Scientist: The target is an anti-sigma factor antagonist from Streptosporangiaceae: MDEADWSEINTFSADTGLHGDVVVVRIAGELDMLSAPSLRSSLAEAVTIKALPRIVVDAADMTFCDSTGLAVLLRARHLALAAGGSLALSGVKGRFARLLAIAGLENRFQVYSSIDEAIDALMR

The starting design is a 65-residue minibinder: LNPKDAIETFSIAAPEEDELELEPAEEIARNITEYFRGQDVEVKVERGRPPGLPIREITVYIFRR

Predicted starting complex, target first:
Amino acid sequence: MDEADWSEINTFSADTGLHGDVVVVRIAGELDMLSAPSLRSSLAEAVTIKALPRIVVDAADMTFCDSTGLAVLLRARHLALAAGGSLALSGVKGRFARLLAIAGLENRFQVYSSIDEAIDALMR
Amino acid sequence: LNPKDAIETFSIAAPEEDELELEPAEEIARNITEYFRGQDVEVKVERGRPPGLPIREITVYIFRR
């Protein structure tokens, strides 16, 4: 199976839900150039669910994220802020935390170790 | 410097006409460059538009000095 065929069976997923007034997007699998369009669409929709969107992107089940994935997340932050809301990250650990540091983004996002902490912070 | 000799590569793809993602891609590329500039490595940045795809790509290569 060549690289193109492997890409067609990519297990990436993004699930959007509500926890009170907070929109939660749970991502799983690999976030890269192949899955970026899917996440881009999910986050664009998430920003429209509430008038002043408070969004948590939970990365606890994300197994890989590259620089393209970071750009998608940063774009979503811009969209949320432009709508008068906010965007936080949860489940930031391991290689993802290191990539945020290398990319100079540790202080651009509200970052929490757990989804519950992120939700609580945005509800305040 | 030959790209196949890079010890690490960071590639950022952005939709060609999406300024909301192009600007973050440039910021990420700059920050990666700055992160490695203080280390004993050489950094090369390439920008391109792959033929036939509506994307822009920025690649940061890190080479052993």

Where do they meet?

Colleague: The structures and binding effects here are all computed, not measured in a laboratory. The binder's first strand runs past target M33, S67 and T68, making backbone hydrogen bonds to T68. Its first helix covers a largely hydrophobic surface that includes target L70, A71, L74 and I102. Acidic binder residues pair with the target's R40, R75 and R108. Each variant is compared with the reference, the best design so far, which begins as the starting design.

Scientist: Binder F10 rests on target L99 and I102, and P15 on target R40. Is the variant with F10I and P15E an improvement?

Colleague: No, it's predicted to be a large step backward. E15 forms a salt bridge with target R40, but I10 leaves the hydrophobic patch and only grazes target S67. Losing the ring may cost more than the charge pair returns, though the two swaps can't be separated.

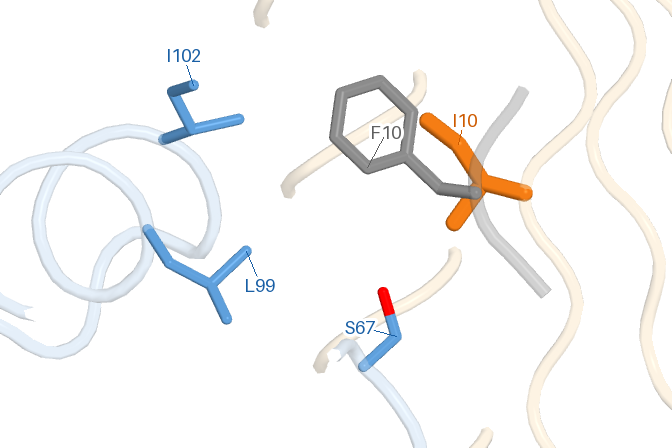
F10I with target S67, L99 and I102, showing the old side chain in gray, the new in orange and target residues in blue. Only one of the repeated predictions is pictured each time, with dashes for its possible hydrogen bonds; the text counts only contacts that most of the models share.

Scientist: In the binder's helix, I32 lies against target I102. Is the interaction likely to be reinforced by I32T?

Colleague: No, likely badly undermined. No reliable bound arrangement emerges, so there are no new contacts to read. Presumably threonine is too small and polar to replace isoleucine against a hydrophobic partner.

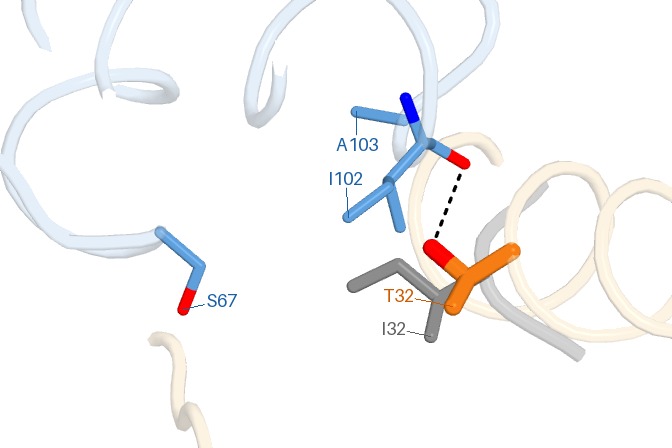
I32T with target S67, I102 and A103.

Scientist: Binder A13 touches target M33 and hydrogen-bonds through its backbone to T68. Is binding diminished when A13N is combined with F10H, at the position facing target L99 and I102?

Colleague: No, it is predicted to be about the same. N13 keeps alanine's contacts, as a backbone bond needs no particular side chain. H10 only brushes target S67, L99 and I102, but its flat ring may be a passable substitute. The reference stays.

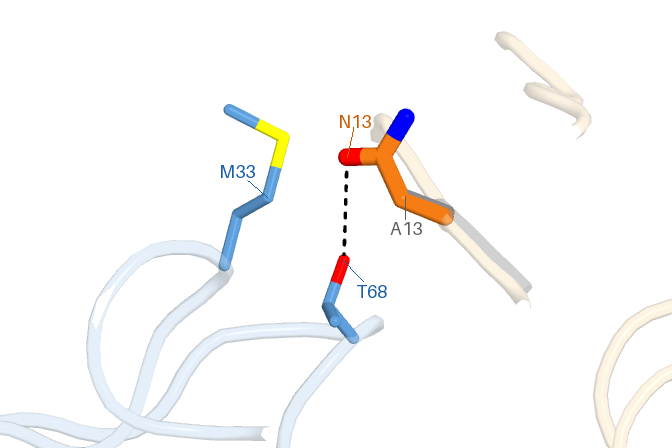
A13N with target M33 and T68.

Scientist: Binder F10 and I32 both lean on target I102. Does the variant with F10Q and I32W improve on the reference?

Colleague: No, predicted binding is far worse, and the binder can't be placed with confidence. Glutamine removes a hydrophobic ring, while tryptophan may crowd the space isoleucine fills. Either could be responsible.

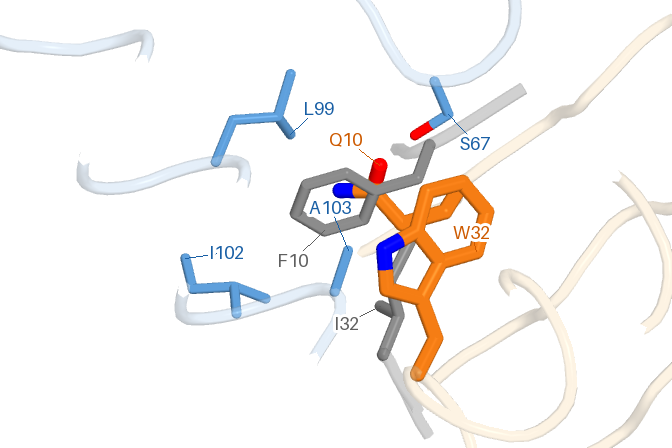
I32W and F10Q with target S67, L99, I102 and A103.

Scientist: Binder E21 pairs with target R40 and touches A71, V72 and R75. Binder N31 sits on target A103 and G104, hydrogen-bonding to the A103 backbone. Are E21R and N31M likely to reinforce the interaction?

Colleague: No, they likely undermine it severely, leaving the bound position uncertain. Arginine between target arginines should be repelled, and methionine can't reproduce asparagine's hydrogen bond. The share of each is unknown.

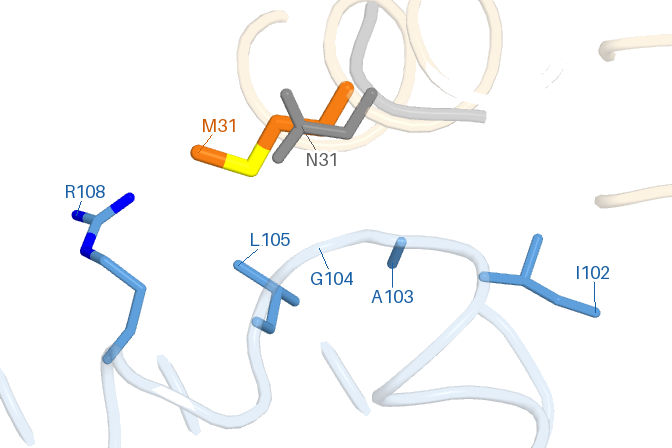
N31M with target I102, A103, G104, L105 and R108.

Scientist: Binder F36 also contacts target I102. Is binding diminished in the F36L variant?

Colleague: Yes, greatly, in the prediction, and no dependable complex forms. Leucine is still hydrophobic, so the ring's shape may be what matters, either at the interface or within the binder's own fold.

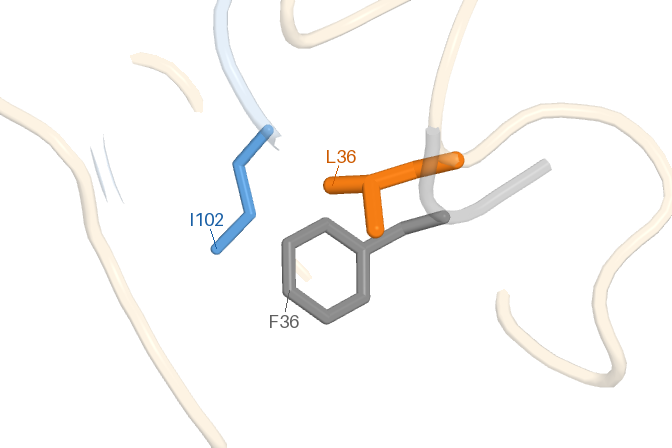
F36L with target I102.

Scientist: Binder D18, in a loop, makes a salt bridge with target R75, as E21 does with target R40. Is the variant with D18I and E21I an improvement?

Colleague: No, it's a large predicted setback, with no settled placement on the target. Isoleucine can't balance an arginine's charge, which suggests that at least one of these acids matters.

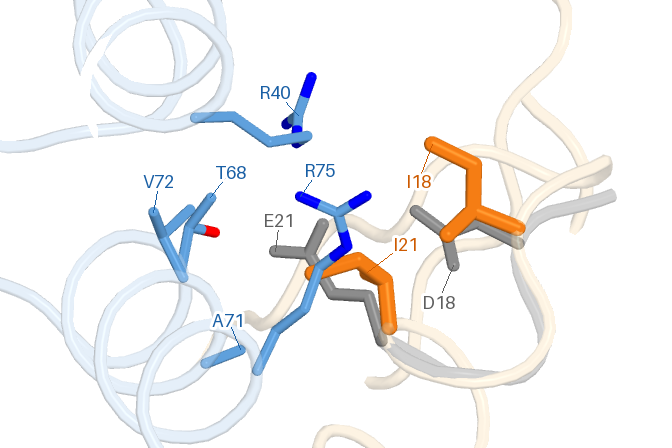
E21I and D18I with target R40, T68, A71, V72 and R75.

Scientist: On the binder's strand, I12 rests against target S67. Is I12L likely to reinforce the interaction?

Colleague: No, it likely leaves it as is. L12 keeps that contact, and binder I28 now reaches target L74. Trading one hydrocarbon for another seems to offer serine's hydroxyl nothing new.

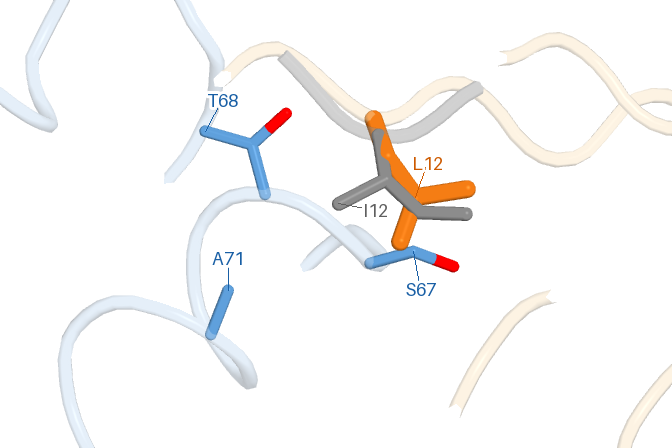
I12L with target S67, T68 and A71.

Scientist: Back to binder N31 and its hydrogen bond to the backbone of target A103. Is binding diminished by N31V alone?

Colleague: Yes, it is predicted to fall sharply, and the binder has no clear docking position. Valine lacks the amide and branches close to the backbone, so either lost bonding or an awkward shape could explain it.

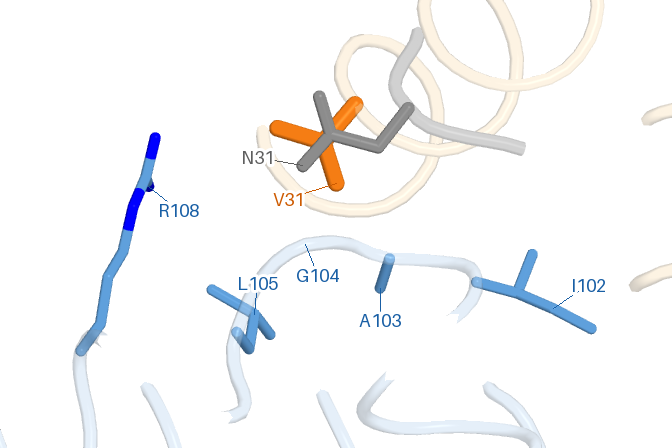
N31V with target I102, A103, G104, L105 and R108.

Scientist: I12T changes the binder residue beside target S67 again. Is this variant an improvement?

Colleague: Yes, a predicted improvement, and it becomes the reference. T12 stays against target S67 and adds a hydrogen bond to it, as does the backbone of binder S11. Threonine keeps isoleucine's branching while supplying a hydroxyl, which plausibly suits this polar spot better than isoleucine or leucine.

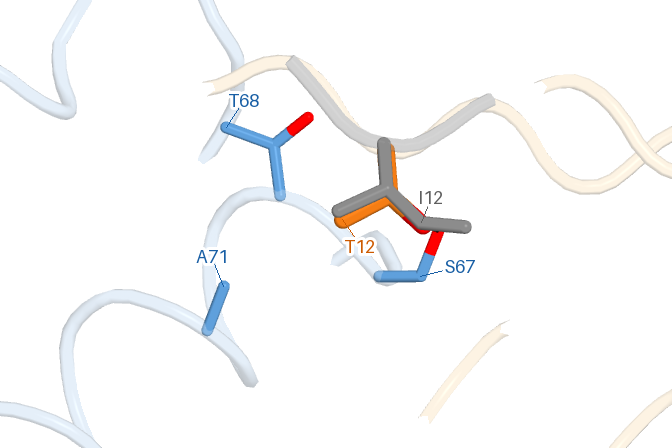
I12T with target S67, T68 and A71.

Scientist: Binder A25 only skims target A71. Is the interaction likely to be reinforced by A25T?

Colleague: No, likely left as is, so the swap isn't kept. T25 remains at the margin of target A71. Binder S11 and T12 lose their hydrogen bonds to target S67, and N31 leaves target G104. That costs little, so those bonds may not wholly explain the gain from I12T.

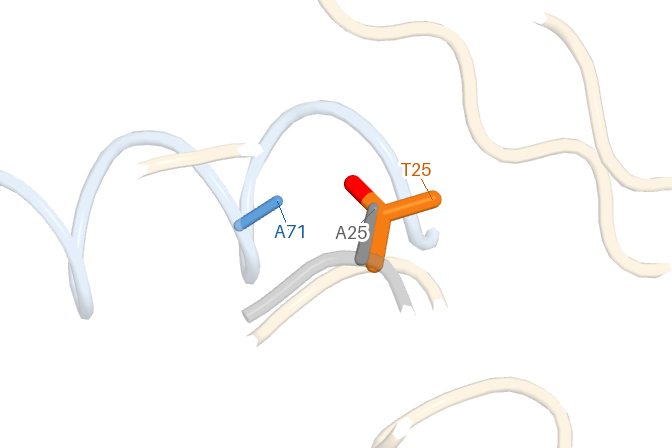
A25T with target A71.

Scientist: E57, on the binder's third strand, has no consistent contact with the target. Is binding diminished in the E57Q variant?

Colleague: No, it is expected to be essentially unchanged. Q57 just brushes target M33, so this charge seems too peripheral to matter. The reference keeps E57.

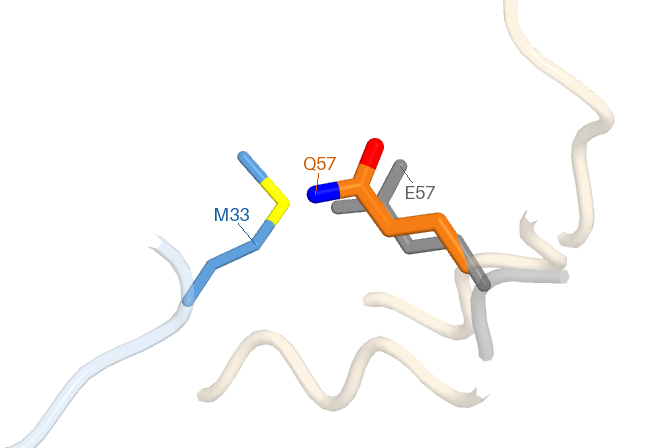
E57Q with target M33.

Scientist: Binder I28 sits mid-helix against target L70, A71 and L105. Does I28V improve on the reference?

Colleague: Yes, predicted binding improves, and the swap is carried forward. V28 touches target S67, L70 and A71, giving up L105. The salt bridge to target R75 passes from binder D18 to E21, and binder P24 also meets that arginine. A shorter side chain may let the helix settle differently.

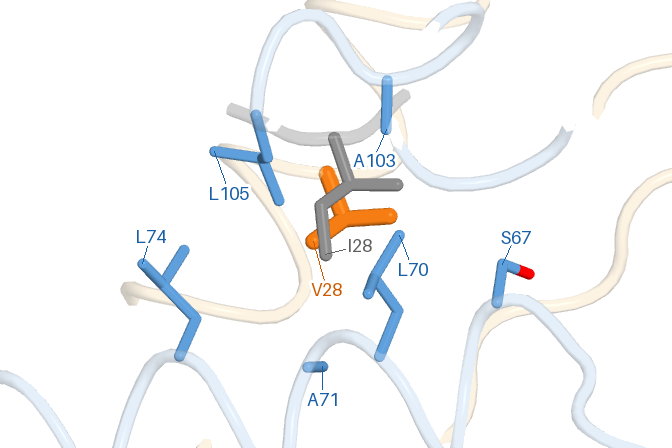
I28V with target S67, L70, A71, L74, A103 and L105.

Scientist: So binder P24 now lies on target L74 and R75. Is P24A likely to reinforce the interaction?

Colleague: Yes, likely reinforced, and this is the new reference. A24 contacts target A71 and L74, binder D18 regains its salt bridge with target R75, and binder L20 reaches target H78. Alanine restores the backbone NH that proline lacks and takes less room, so a more regular or better seated helix may be the reason.

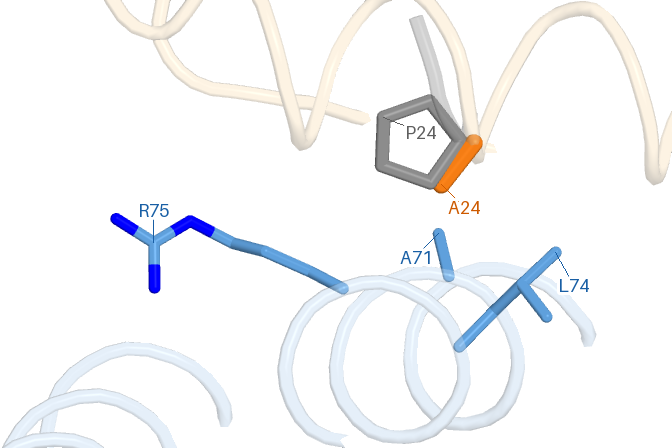
P24A with target A71, L74 and R75.

Scientist: Binder E21 now pairs with target R40 and R75 while touching A71 and V72. Is binding diminished in the E21V variant?

Colleague: Yes, the predicted loss is large. V21 still touches those arginines but can't form salt bridges, and a new one from binder D18 to target R40 doesn't compensate. This single swap points to a need for the acid, consistent with the variants containing E21R and E21I.

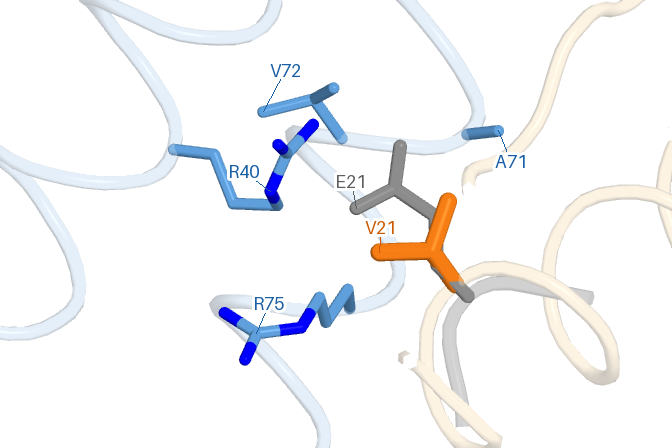
E21V with target R40, A71, V72 and R75.

Scientist: Binder L20 lies along target R75, H78 and L79, and N31 still bonds to target A103. Is the variant with L20V and N31G an improvement?

Colleague: Yes, a predicted improvement, and both swaps join the reference. V20 keeps leucine's partners, while G31 hardly meets target I102 and A103. Binder E27 gains a hydrogen bond to target H78, and binder A24 and V28 pick up target R75 and A71 respectively, although binder E8 loses a salt bridge to target R98. Smaller residues may let the helix lie closer, but neither swap can take the credit alone.

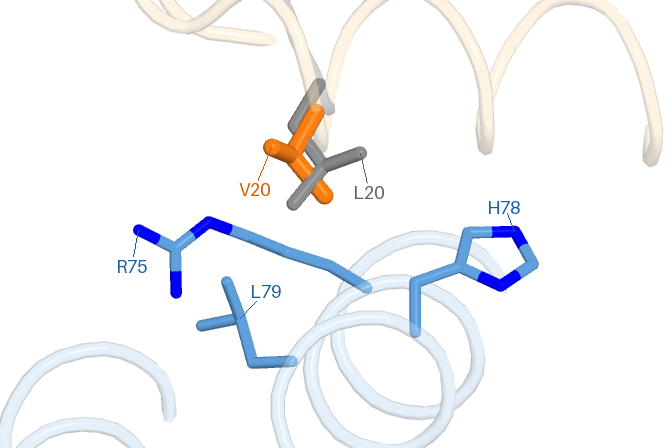
L20V with target R75, H78 and L79.

Scientist: With binder G31 only grazing target I102 and A103, is G31V likely to reinforce the interaction?

Colleague: No, it likely undermines it heavily. V31 does rest on target A103, but binder E27 loses its bond to target H78. Since glycine does without asparagine's hydrogen bond, valine's branched bulk is the likelier trouble, both here and in N31V.

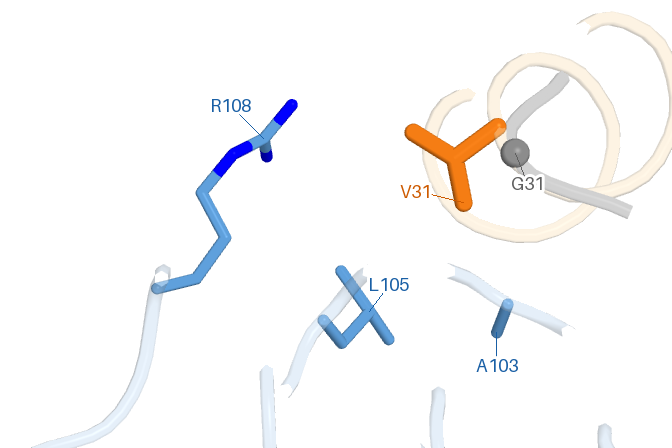
G31V with target A103, L105 and R108.

Scientist: Binder F36 still leans on target I102. Is binding diminished in the F36H variant?

Colleague: No, it is predicted to be on par, and the reference keeps F36. H36 makes only faint contact with target I102. Histidine is tolerated where leucine isn't, which suggests that a flat ring counts for more than hydrophobicity, though the two swaps are made on different references.

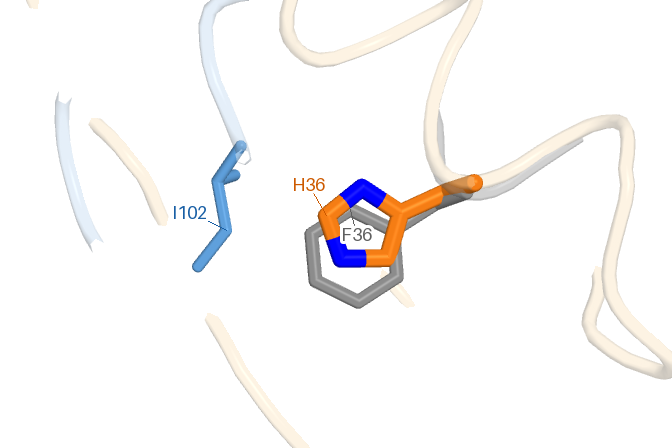
F36H with target I102.

Scientist: Which design comes out best overall?

Colleague: The one carrying I12T, L20V, P24A, I28V and N31G. It is predicted to bind far better than the start, with a confidently modelled interface. Its sequence is: LNPKDAIETFSTAAPEEDEVELEAAEEVARGITEYFRGQDVEVKVERGRPPGLPIREITVYIFRR

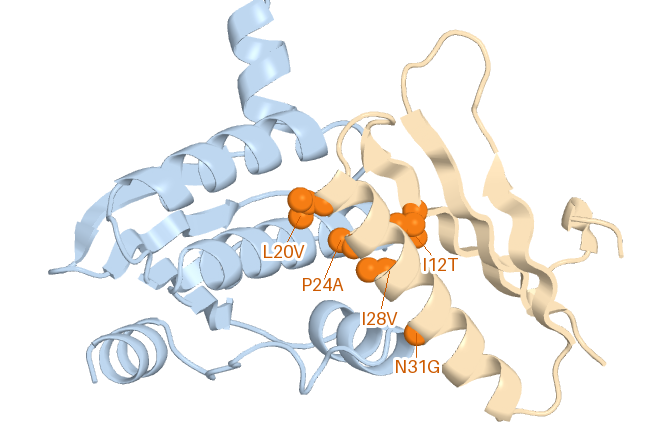
The whole final complex, with the target pale blue, the binder pale orange and side chains that differ from the start as orange spheres.

Scientist: What does this target want from a binder?

Colleague: The predictions favor a strand whose backbone, at binder S11 and A13, hydrogen-bonds to target S67 and T68, with threonine at 12 offering a hydroxyl. They also favor acids facing the arginines: above all binder E21 between target R40 and R75, accompanied by D18 at target R75 and E27 at target R108 and H78.

Along the binder's helix they favor compact residues: alanine at 24, valine at 28 and, as a pair, valine at 20 with glycine at 31. Around target I102 they favor hydrophobic cover from binder F10, I32, Y35 and F36, with histidine tolerated at 10 and 36.

They argue against removing the charge at binder position 21, placing valine at 31 or threonine at 32, and giving up the ring at 36 or, less certainly, at 10.